Researcher: The target is the S4 RNA-binding domain of ribosomal small subunit pseudouridine synthase A from Vibrio parahaemolyticus serotype O3:K6: MRLDKYLCDALGATRKQATKIIKSGEVLVDGEVQKSGSFKVPEGGVVEWDGREVGAPGPRYIMLYKP

The starting binder is a nanobody: EVQLLESGGGLVQAGDSLRLSCAASGRTSIIFGIGWFRQAPGKEREFVAAIDLIDGSTYYADSVKGRFTISRDNAKNTVYLQMNSLKPEDTAIYYCAALGIGGDDDEGDQENYSYWGQGTQVTVSS

Structure prediction before any mutation:
């Protein structure tokens, strides 16, 4: 998944906002600063912003619900 | 945290010009837009103009189109509101405000703005 879409899903940010956040240098993927919104987040990759981990991609888990 | 500081207000005559400045400091990497709002005595705060700090798009209330111009200086984290052909009905306290995360579909909606300056008075005499 693209890093910019990852942040849109995790933060509720717009695409433009996510790109600006990434370019500020405050986003880490697996401990490395990433400044490109097109960077592909690895499966199981850890994304951090502002010193904390930001969430997993969302809607796939809704499809797996079971009562 | 984000701080916003307005300047440039004052007393002028109808037909005159003023330029307001909004200087941003602090965590400016999370500021995605700057809007100007104004509040006249006894009235609700209303939208004046906004600029998208990512792509430079500008937005204006109908009452100020053609008279006011919003612009930015990226090097100084400062947004300007050039106000030309001022009218007595432009008299108000002018506030700058910064857009927060999400909610950028309506730059004119003050609920989308997370950070606000203290305001600067503009008075236009006839």
């Amino acid at each position: 998944m693209r890093l910019d879409k990852y942040l849109c899903d995790a933060l509720g940010a717009t695409r433009k906002q996510a790109t600006k956040i990434i370019k500020s240098g405050e986003v880490l993927v697996d401990g490395e600063v990433q400044k490109s919104g097109s960077f592909k987040v690895p499966e199981g990759g850890v994304v951090e912003w502002d010193g904390r981990e930001v969430g997993a991609p969302g809607p796939r888990y809704i499809m797996l619900y079971k009562p | 945290e984000v701080q916003l500081l307005e300047s440039g207000g004052g007393l002028v005559q109808a037909g005159d010009s003023l330029r307001l400045s909004c200087a941003a400091s602090g965590r400016t990497s999370i500021i995605f837009g700057i809007g100007w709002f104004r509040q006249a005595p006894g009235k609700e705060r209303e939208f004046v103009a906004a600029i998208d700090l990512i792509d430079g798009s500008t937005y204006y209330a109908d009452s100020v189109k053609g008279r006011f111009t919003i612009s930015r200086d990226n090097a100084k984290n400062t947004v300007y509101l050039q106000m030309n052909s001022l009218k007595p009905e432009d008299t108000a306290i002018y506030y700058c405000a910064a857009l927060g995360i999400g909610g950028d579909d309506d730059e004119g909606d003050q609920e989308n703005y997370s950070y606000w300056g203290q305001g600067t008075q503009v008075t236009v005499s006839s």

How does it sit?

Modeller: Every structure and outcome here is a computed prediction, with nothing measured. Numbering runs sequentially along each chain, without an antibody scheme.

In the binder's CDR1, R27 forms a salt bridge with target D50, and F32 rests against target Q17, K20 and I21. In CDR2, D52 and D55 pair with target K16, while I54 lies against K16 and K20. In CDR3, the G100 and G102 backbones hydrogen-bond to target Q17, I101 meets G12, A13 and W49, and D104 hydrogen-bonds to T14.

Researcher: Does I31->A reduce the binder's affinity?

Modeller: Yes, predicted affinity decreases. I31 in CDR1 has no stable target contact, yet the variant cannot be placed reliably. Contacts don't explain this; isoleucine may support the loop's shape.

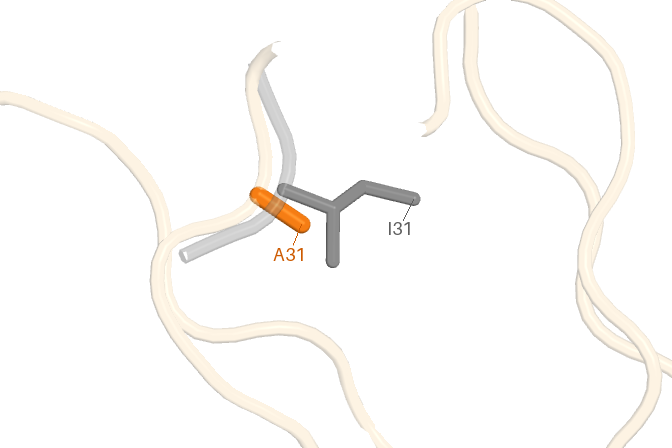
I31->A on the earlier pose, with the old side chain gray and the new orange; target residues, blue in other close-ups, are too distant to draw. Throughout, dashed lines are the polar contacts of just the one model drawn; some don't hold up in repeat predictions, and the text doesn't count them.

Researcher: Is D104->S an upgrade or a downgrade?

Modeller: Neither; predicted binding is similar. Aspartate rests against target T14 and hydrogen-bonds to it, whereas serine only grazes it, so that CDR3 bond appears dispensable.

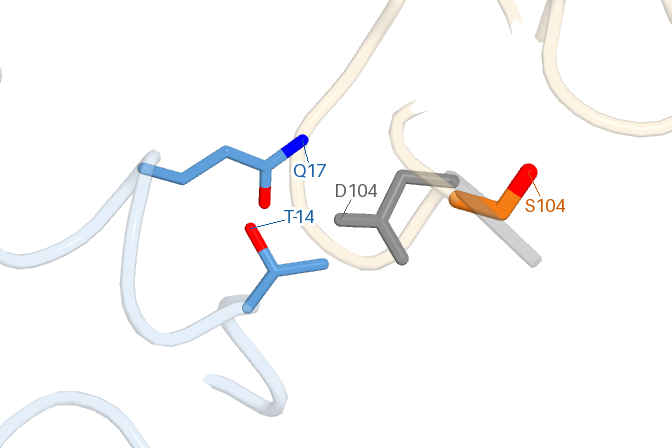
D104->S beside target T14 and Q17.

Researcher: So if I introduce G33->S + D109->N, does binding go down?

Modeller: No, it is predicted to hold steady. Neither position, in CDR1 and CDR3 respectively, engages the target consistently before or after.

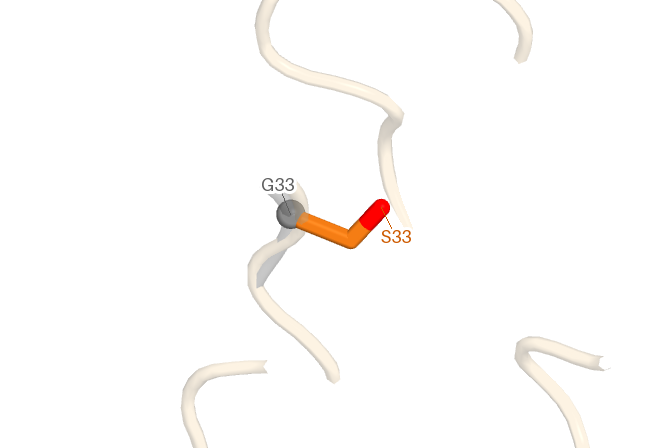
G33->S, with no target residue near enough to draw.

Researcher: Does S57->T reduce affinity?

Modeller: No, modelled affinity seems steady. Threonine adds a methyl group at a CDR2 position that makes no lasting target contact either way.

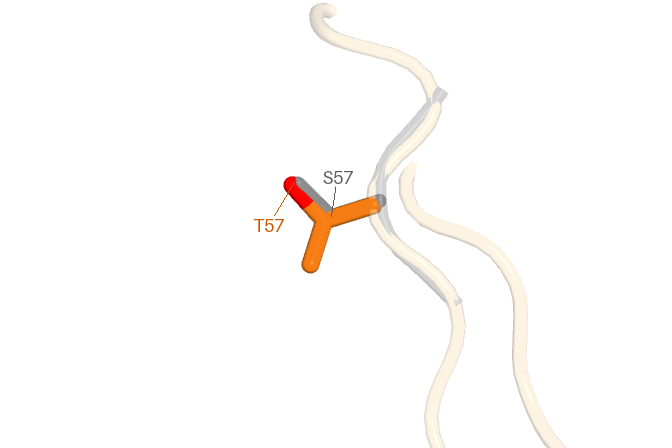
S57->T, with no target residue within drawing range.

Researcher: Is G108->Y an upgrade or a downgrade?

Modeller: A sideways move in predicted binding. Even a large aromatic ring finds no stable partner on the target from this CDR3 position.

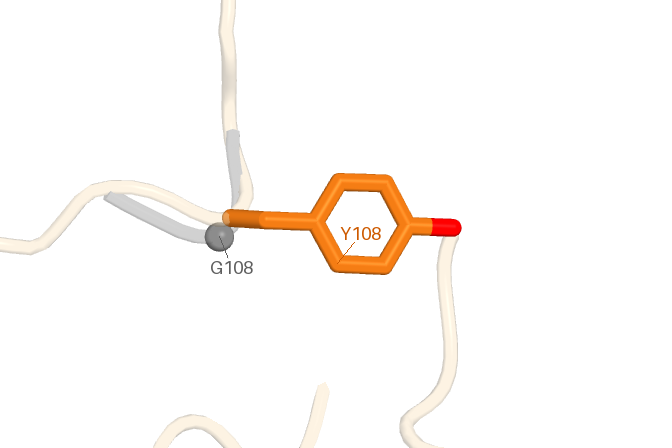
G108->Y, with no target residue close enough to show.

Researcher: If I introduce G102->V, does binding go down?

Modeller: Yes, it is predicted to drop. Glycine's backbone bonds to target Q17, and with valine the pose becomes uncertain. That close approach probably depends on glycine's small size or backbone freedom.

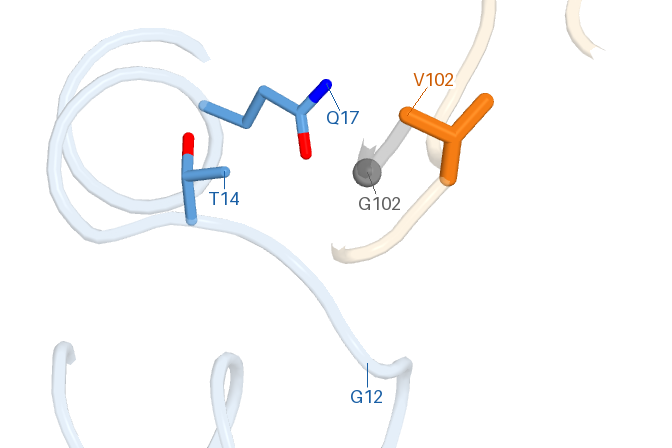
G102->V beside target G12, T14 and Q17.

Researcher: Does I31->W + L53->P reduce affinity?

Modeller: Yes, computed affinity decreases, and no reliable pose emerges. Binder I31 has no regular target partner, and L53 in CDR2 only brushes target K20. Tryptophan's bulk or proline's rigidity could distort a loop, but their effects can't be separated.

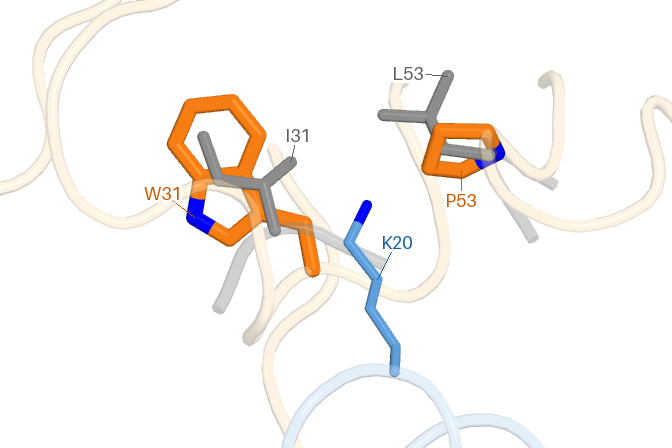
I31->W + L53->P on the earlier pose, with target K20.

Researcher: Is G102->D an upgrade or a downgrade?

Modeller: A predicted downgrade, with the binder's placement unresolved. Both a charged and a hydrophobic side chain now fare worse, suggesting that the backbone contact with target Q17 is best made by glycine.

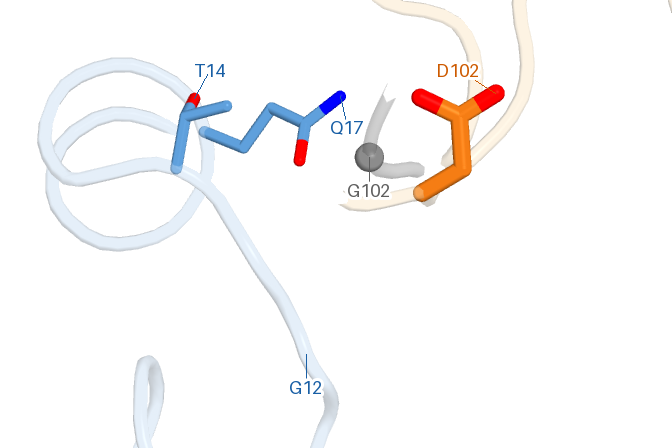
G102->D beside target G12, T14 and Q17.

Researcher: With S29->L + G100->S, does binding go down?

Modeller: Yes, predicted binding drops, and the pose is doubtful. In the running best, S29 grazes target E26 and the G100 backbone bonds to target Q17. Leucine may suit that acidic neighbour poorly, or serine may disturb CDR3; either could be responsible.

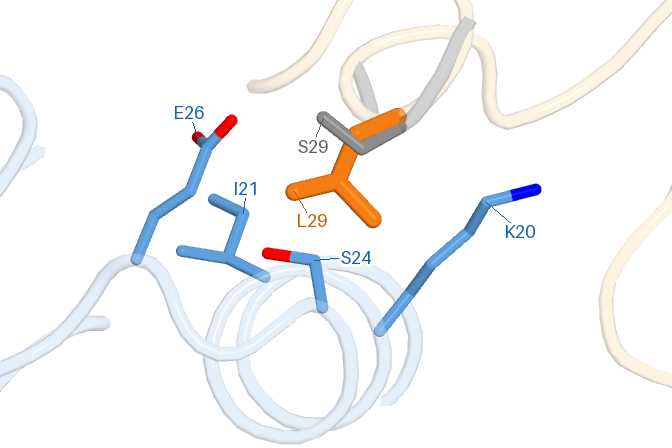
S29->L on the earlier pose, with target K20, I21, S24 and E26.

Researcher: Does I54->D reduce affinity?

Modeller: Yes, expected affinity decreases, leaving no dependable pose. An acid might look suited to target K16 and K20, but lysines also have long hydrocarbon stems. Isoleucine probably covers these better than a short, charged aspartate can.

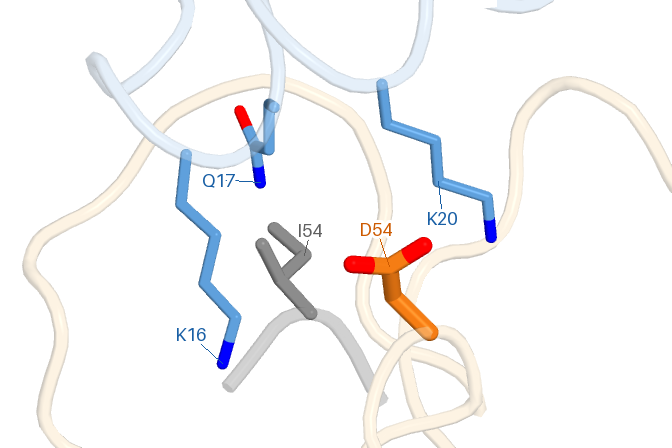
I54->D beside target K16, Q17 and K20.

Researcher: Is S29->N an upgrade or a downgrade?

Modeller: An upgrade in predicted binding, and this design becomes the running best. Where serine only skims target E26, asparagine hydrogen-bonds to E26 and D50, plausibly because its amide reaches farther. The binder's G103 backbone also gains a bond to target Q17.

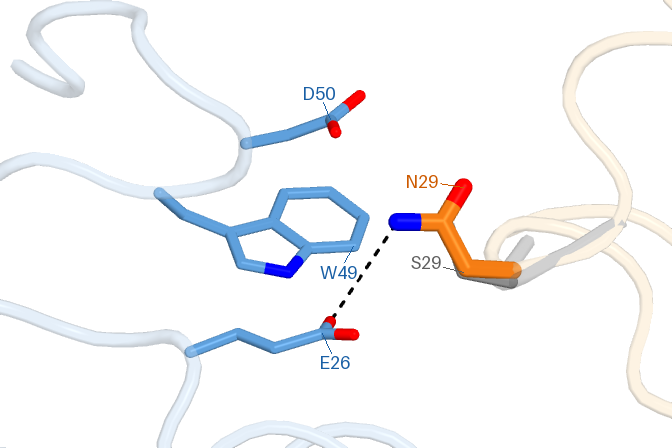
S29->N beside target E26, W49 and D50.

Researcher: If I add I30->R + I54->R, does binding go down?

Modeller: Yes, it is predicted to drop sharply, with no trustworthy pose. In the running best, I30 lies against target W49, and I54 against target K16, Q17 and K20. Both substitutions put positive charge where a hydrophobic side chain packs, so either could contribute.

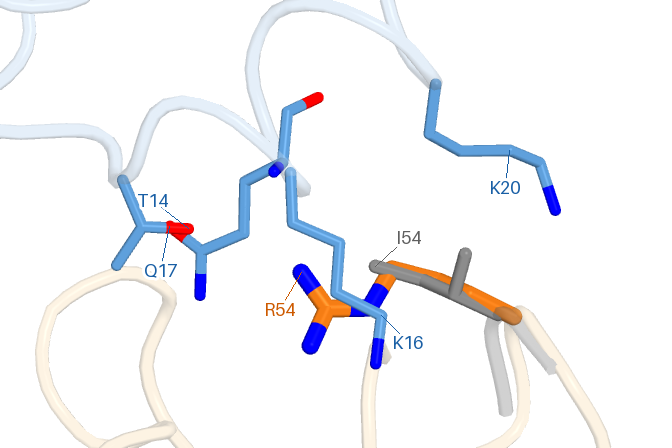
I54->R from the paired substitution, on the earlier pose with target T14, K16, Q17 and K20.

Researcher: Does I54->R alone reduce affinity?

Modeller: Yes, predicted affinity falls steeply, and the placement is again uncertain. This substitution suffices for a large loss, leaving the effect of I30->R unknown. In this setting, arginine may be crowded or repelled by target K16 and K20.

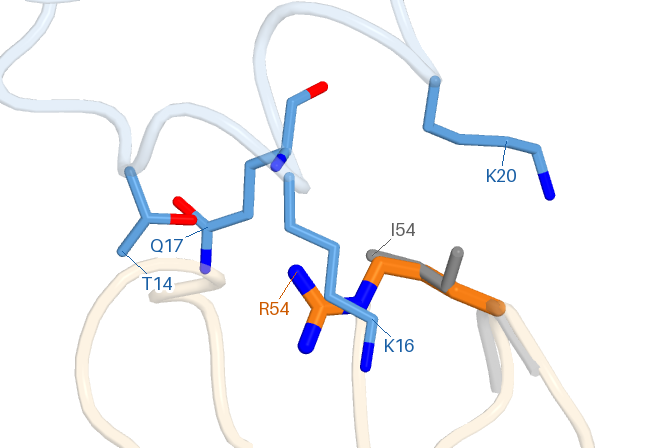
I54->R on the earlier pose, with target T14, K16, Q17 and K20.

Researcher: Is D52->E + I54->R an upgrade or a downgrade?

Modeller: A predicted upgrade, and both substitutions join N29 in the running best. Where D52 pairs with target K16, the longer E52 lies along K20 and forms a salt bridge with it. R54 now rests on target K20 and I21 and pairs with E26.

Elsewhere, binder N29 loses its bond to target E26 but packs against D50, binder D55 loses its bridge to K16, and binder D105 settles against that lysine. Since arginine alone fares far worse, glutamate seems to enable an arrangement in which it finds an acidic partner. How D52->E fares alone is unknown.

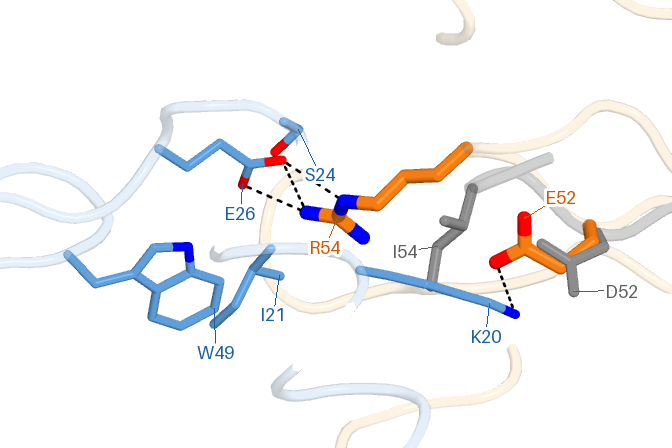
D52->E + I54->R beside target K20, I21, S24, E26 and W49.

Researcher: If I then introduce G33->I, does binding go down?

Modeller: No, predicted binding goes up, and I33 is carried into the running best. Neither residue holds a target contact, so contacts don't explain the gain. Isoleucine might steady CDR1 beside F32 in a way the smaller serine does not.

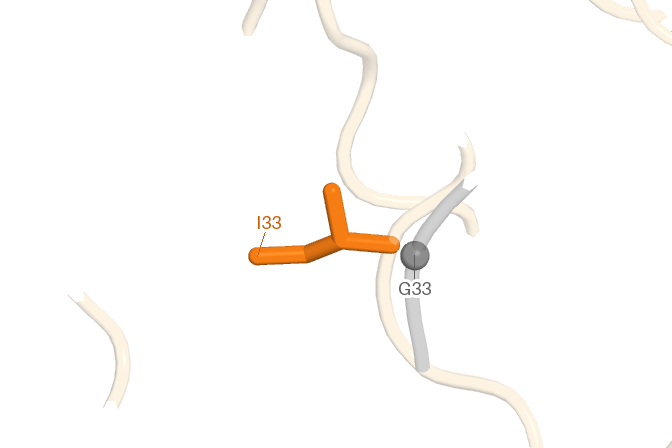
G33->I, with no target residue near enough to draw.

Researcher: Does E52->D + G102->T reduce affinity?

Modeller: Yes, modelled affinity decreases greatly, with no clear pose. Shortening E52, which pairs with target K20, may undo the arrangement that accommodates R54. Threonine also replaces a glycine bonded to target Q17. Earlier designs make both suspect, but this one isolates neither.

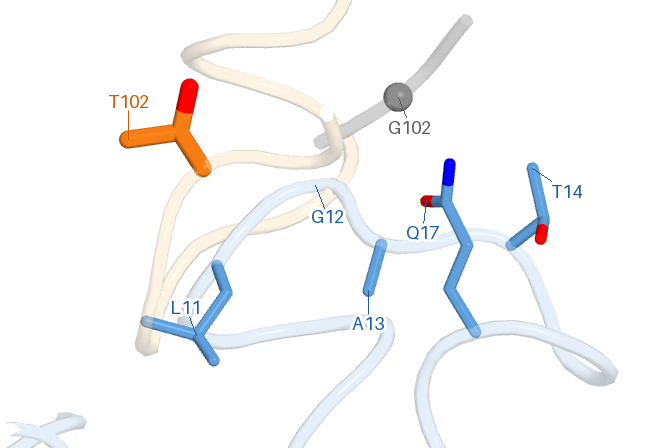
G102->T on the earlier pose, with target L11, G12, A13, T14 and Q17.

Researcher: Is D105->Y an upgrade or a downgrade?

Modeller: A downgrade in predicted binding. In the running best, D105 in CDR3 forms a salt bridge with target K16. Tyrosine instead lies across K16, Q17 and K20, while binder D55 gains a bridge to K20. These contacts apparently fail to make up for the lost charge.

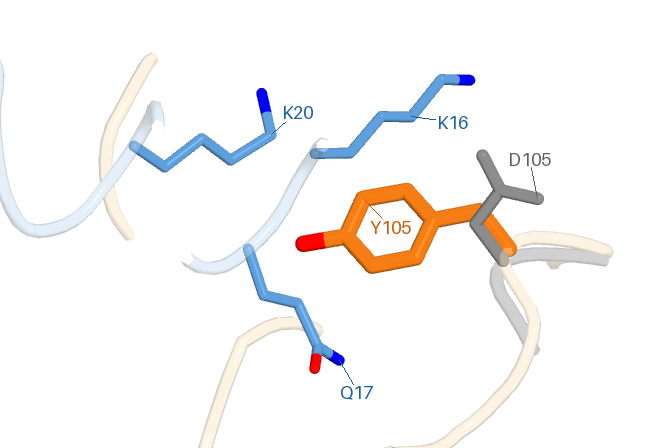
D105->Y beside target K16, Q17 and K20.

Researcher: With I101->V, does binding go down?

Modeller: No, it is expected to hold steady. The smaller valine keeps the contacts with target L11 and A13 but loses W49, which this position seems able to spare. The running best retains isoleucine.

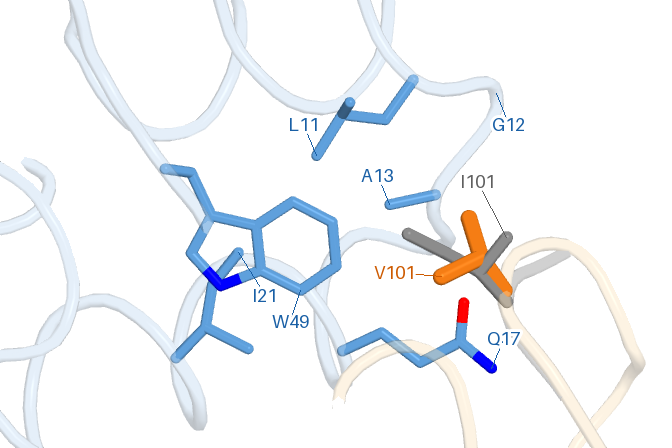
I101->V among target residues including L11, A13 and W49.

Researcher: Does D105->E reduce affinity?

Modeller: No, predicted affinity seems steady, and the running best keeps D105. Glutamate pairs with target K20 in place of K16. Taken with the tyrosine result, this suggests that the negative charge matters more than which lysine it meets.

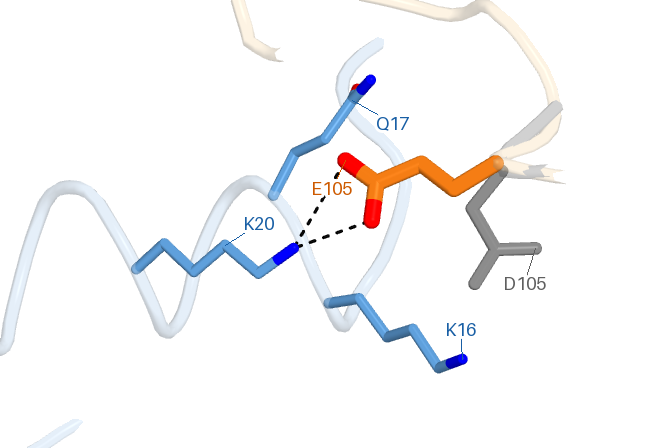
D105->E beside target K16, Q17 and K20.

Researcher: Which design is best overall?

Modeller: The one carrying S29->N + G33->I + D52->E + I54->R, which has a confidently modelled interface and is predicted to bind far better than the start: EVQLLESGGGLVQAGDSLRLSCAASGRTNIIFIIGWFRQAPGKEREFVAAIELRDGSTYYADSVKGRFTISRDNAKNTVYLQMNSLKPEDTAIYYCAALGIGGDDDEGDQENYSYWGQGTQVTVSS

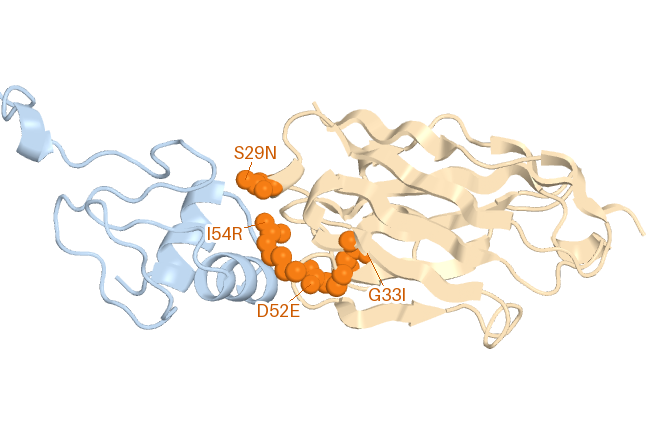
The final complex, with the target pale blue, the binder pale orange and side chains that differ from the start as orange spheres.

Researcher: What does this target want from a binder?

Modeller: The predictions favor a CDR3 that offers target Q17 the backbones of G100, G102 and G103, with isoleucine or valine at 101 against target L11 and A13. Binder I30 and F32 add hydrophobic cover on target W49 and I21, and R27 pairs with D50, though no design isolates their contributions.

They also favor asparagine at binder 29 to hydrogen-bond with target D50, an acid at 105 for the target's lysines, and E52 together with R54 to pair with target K20 and E26. Isoleucine at 33 helps without a steady contact.

They disfavor replacing G102, trimming I31 to alanine, putting aspartate at 54 or tyrosine at 105, and introducing R54 without E52. Binder positions 57, 104, 108 and 109 appear tolerant of the substitutions tried.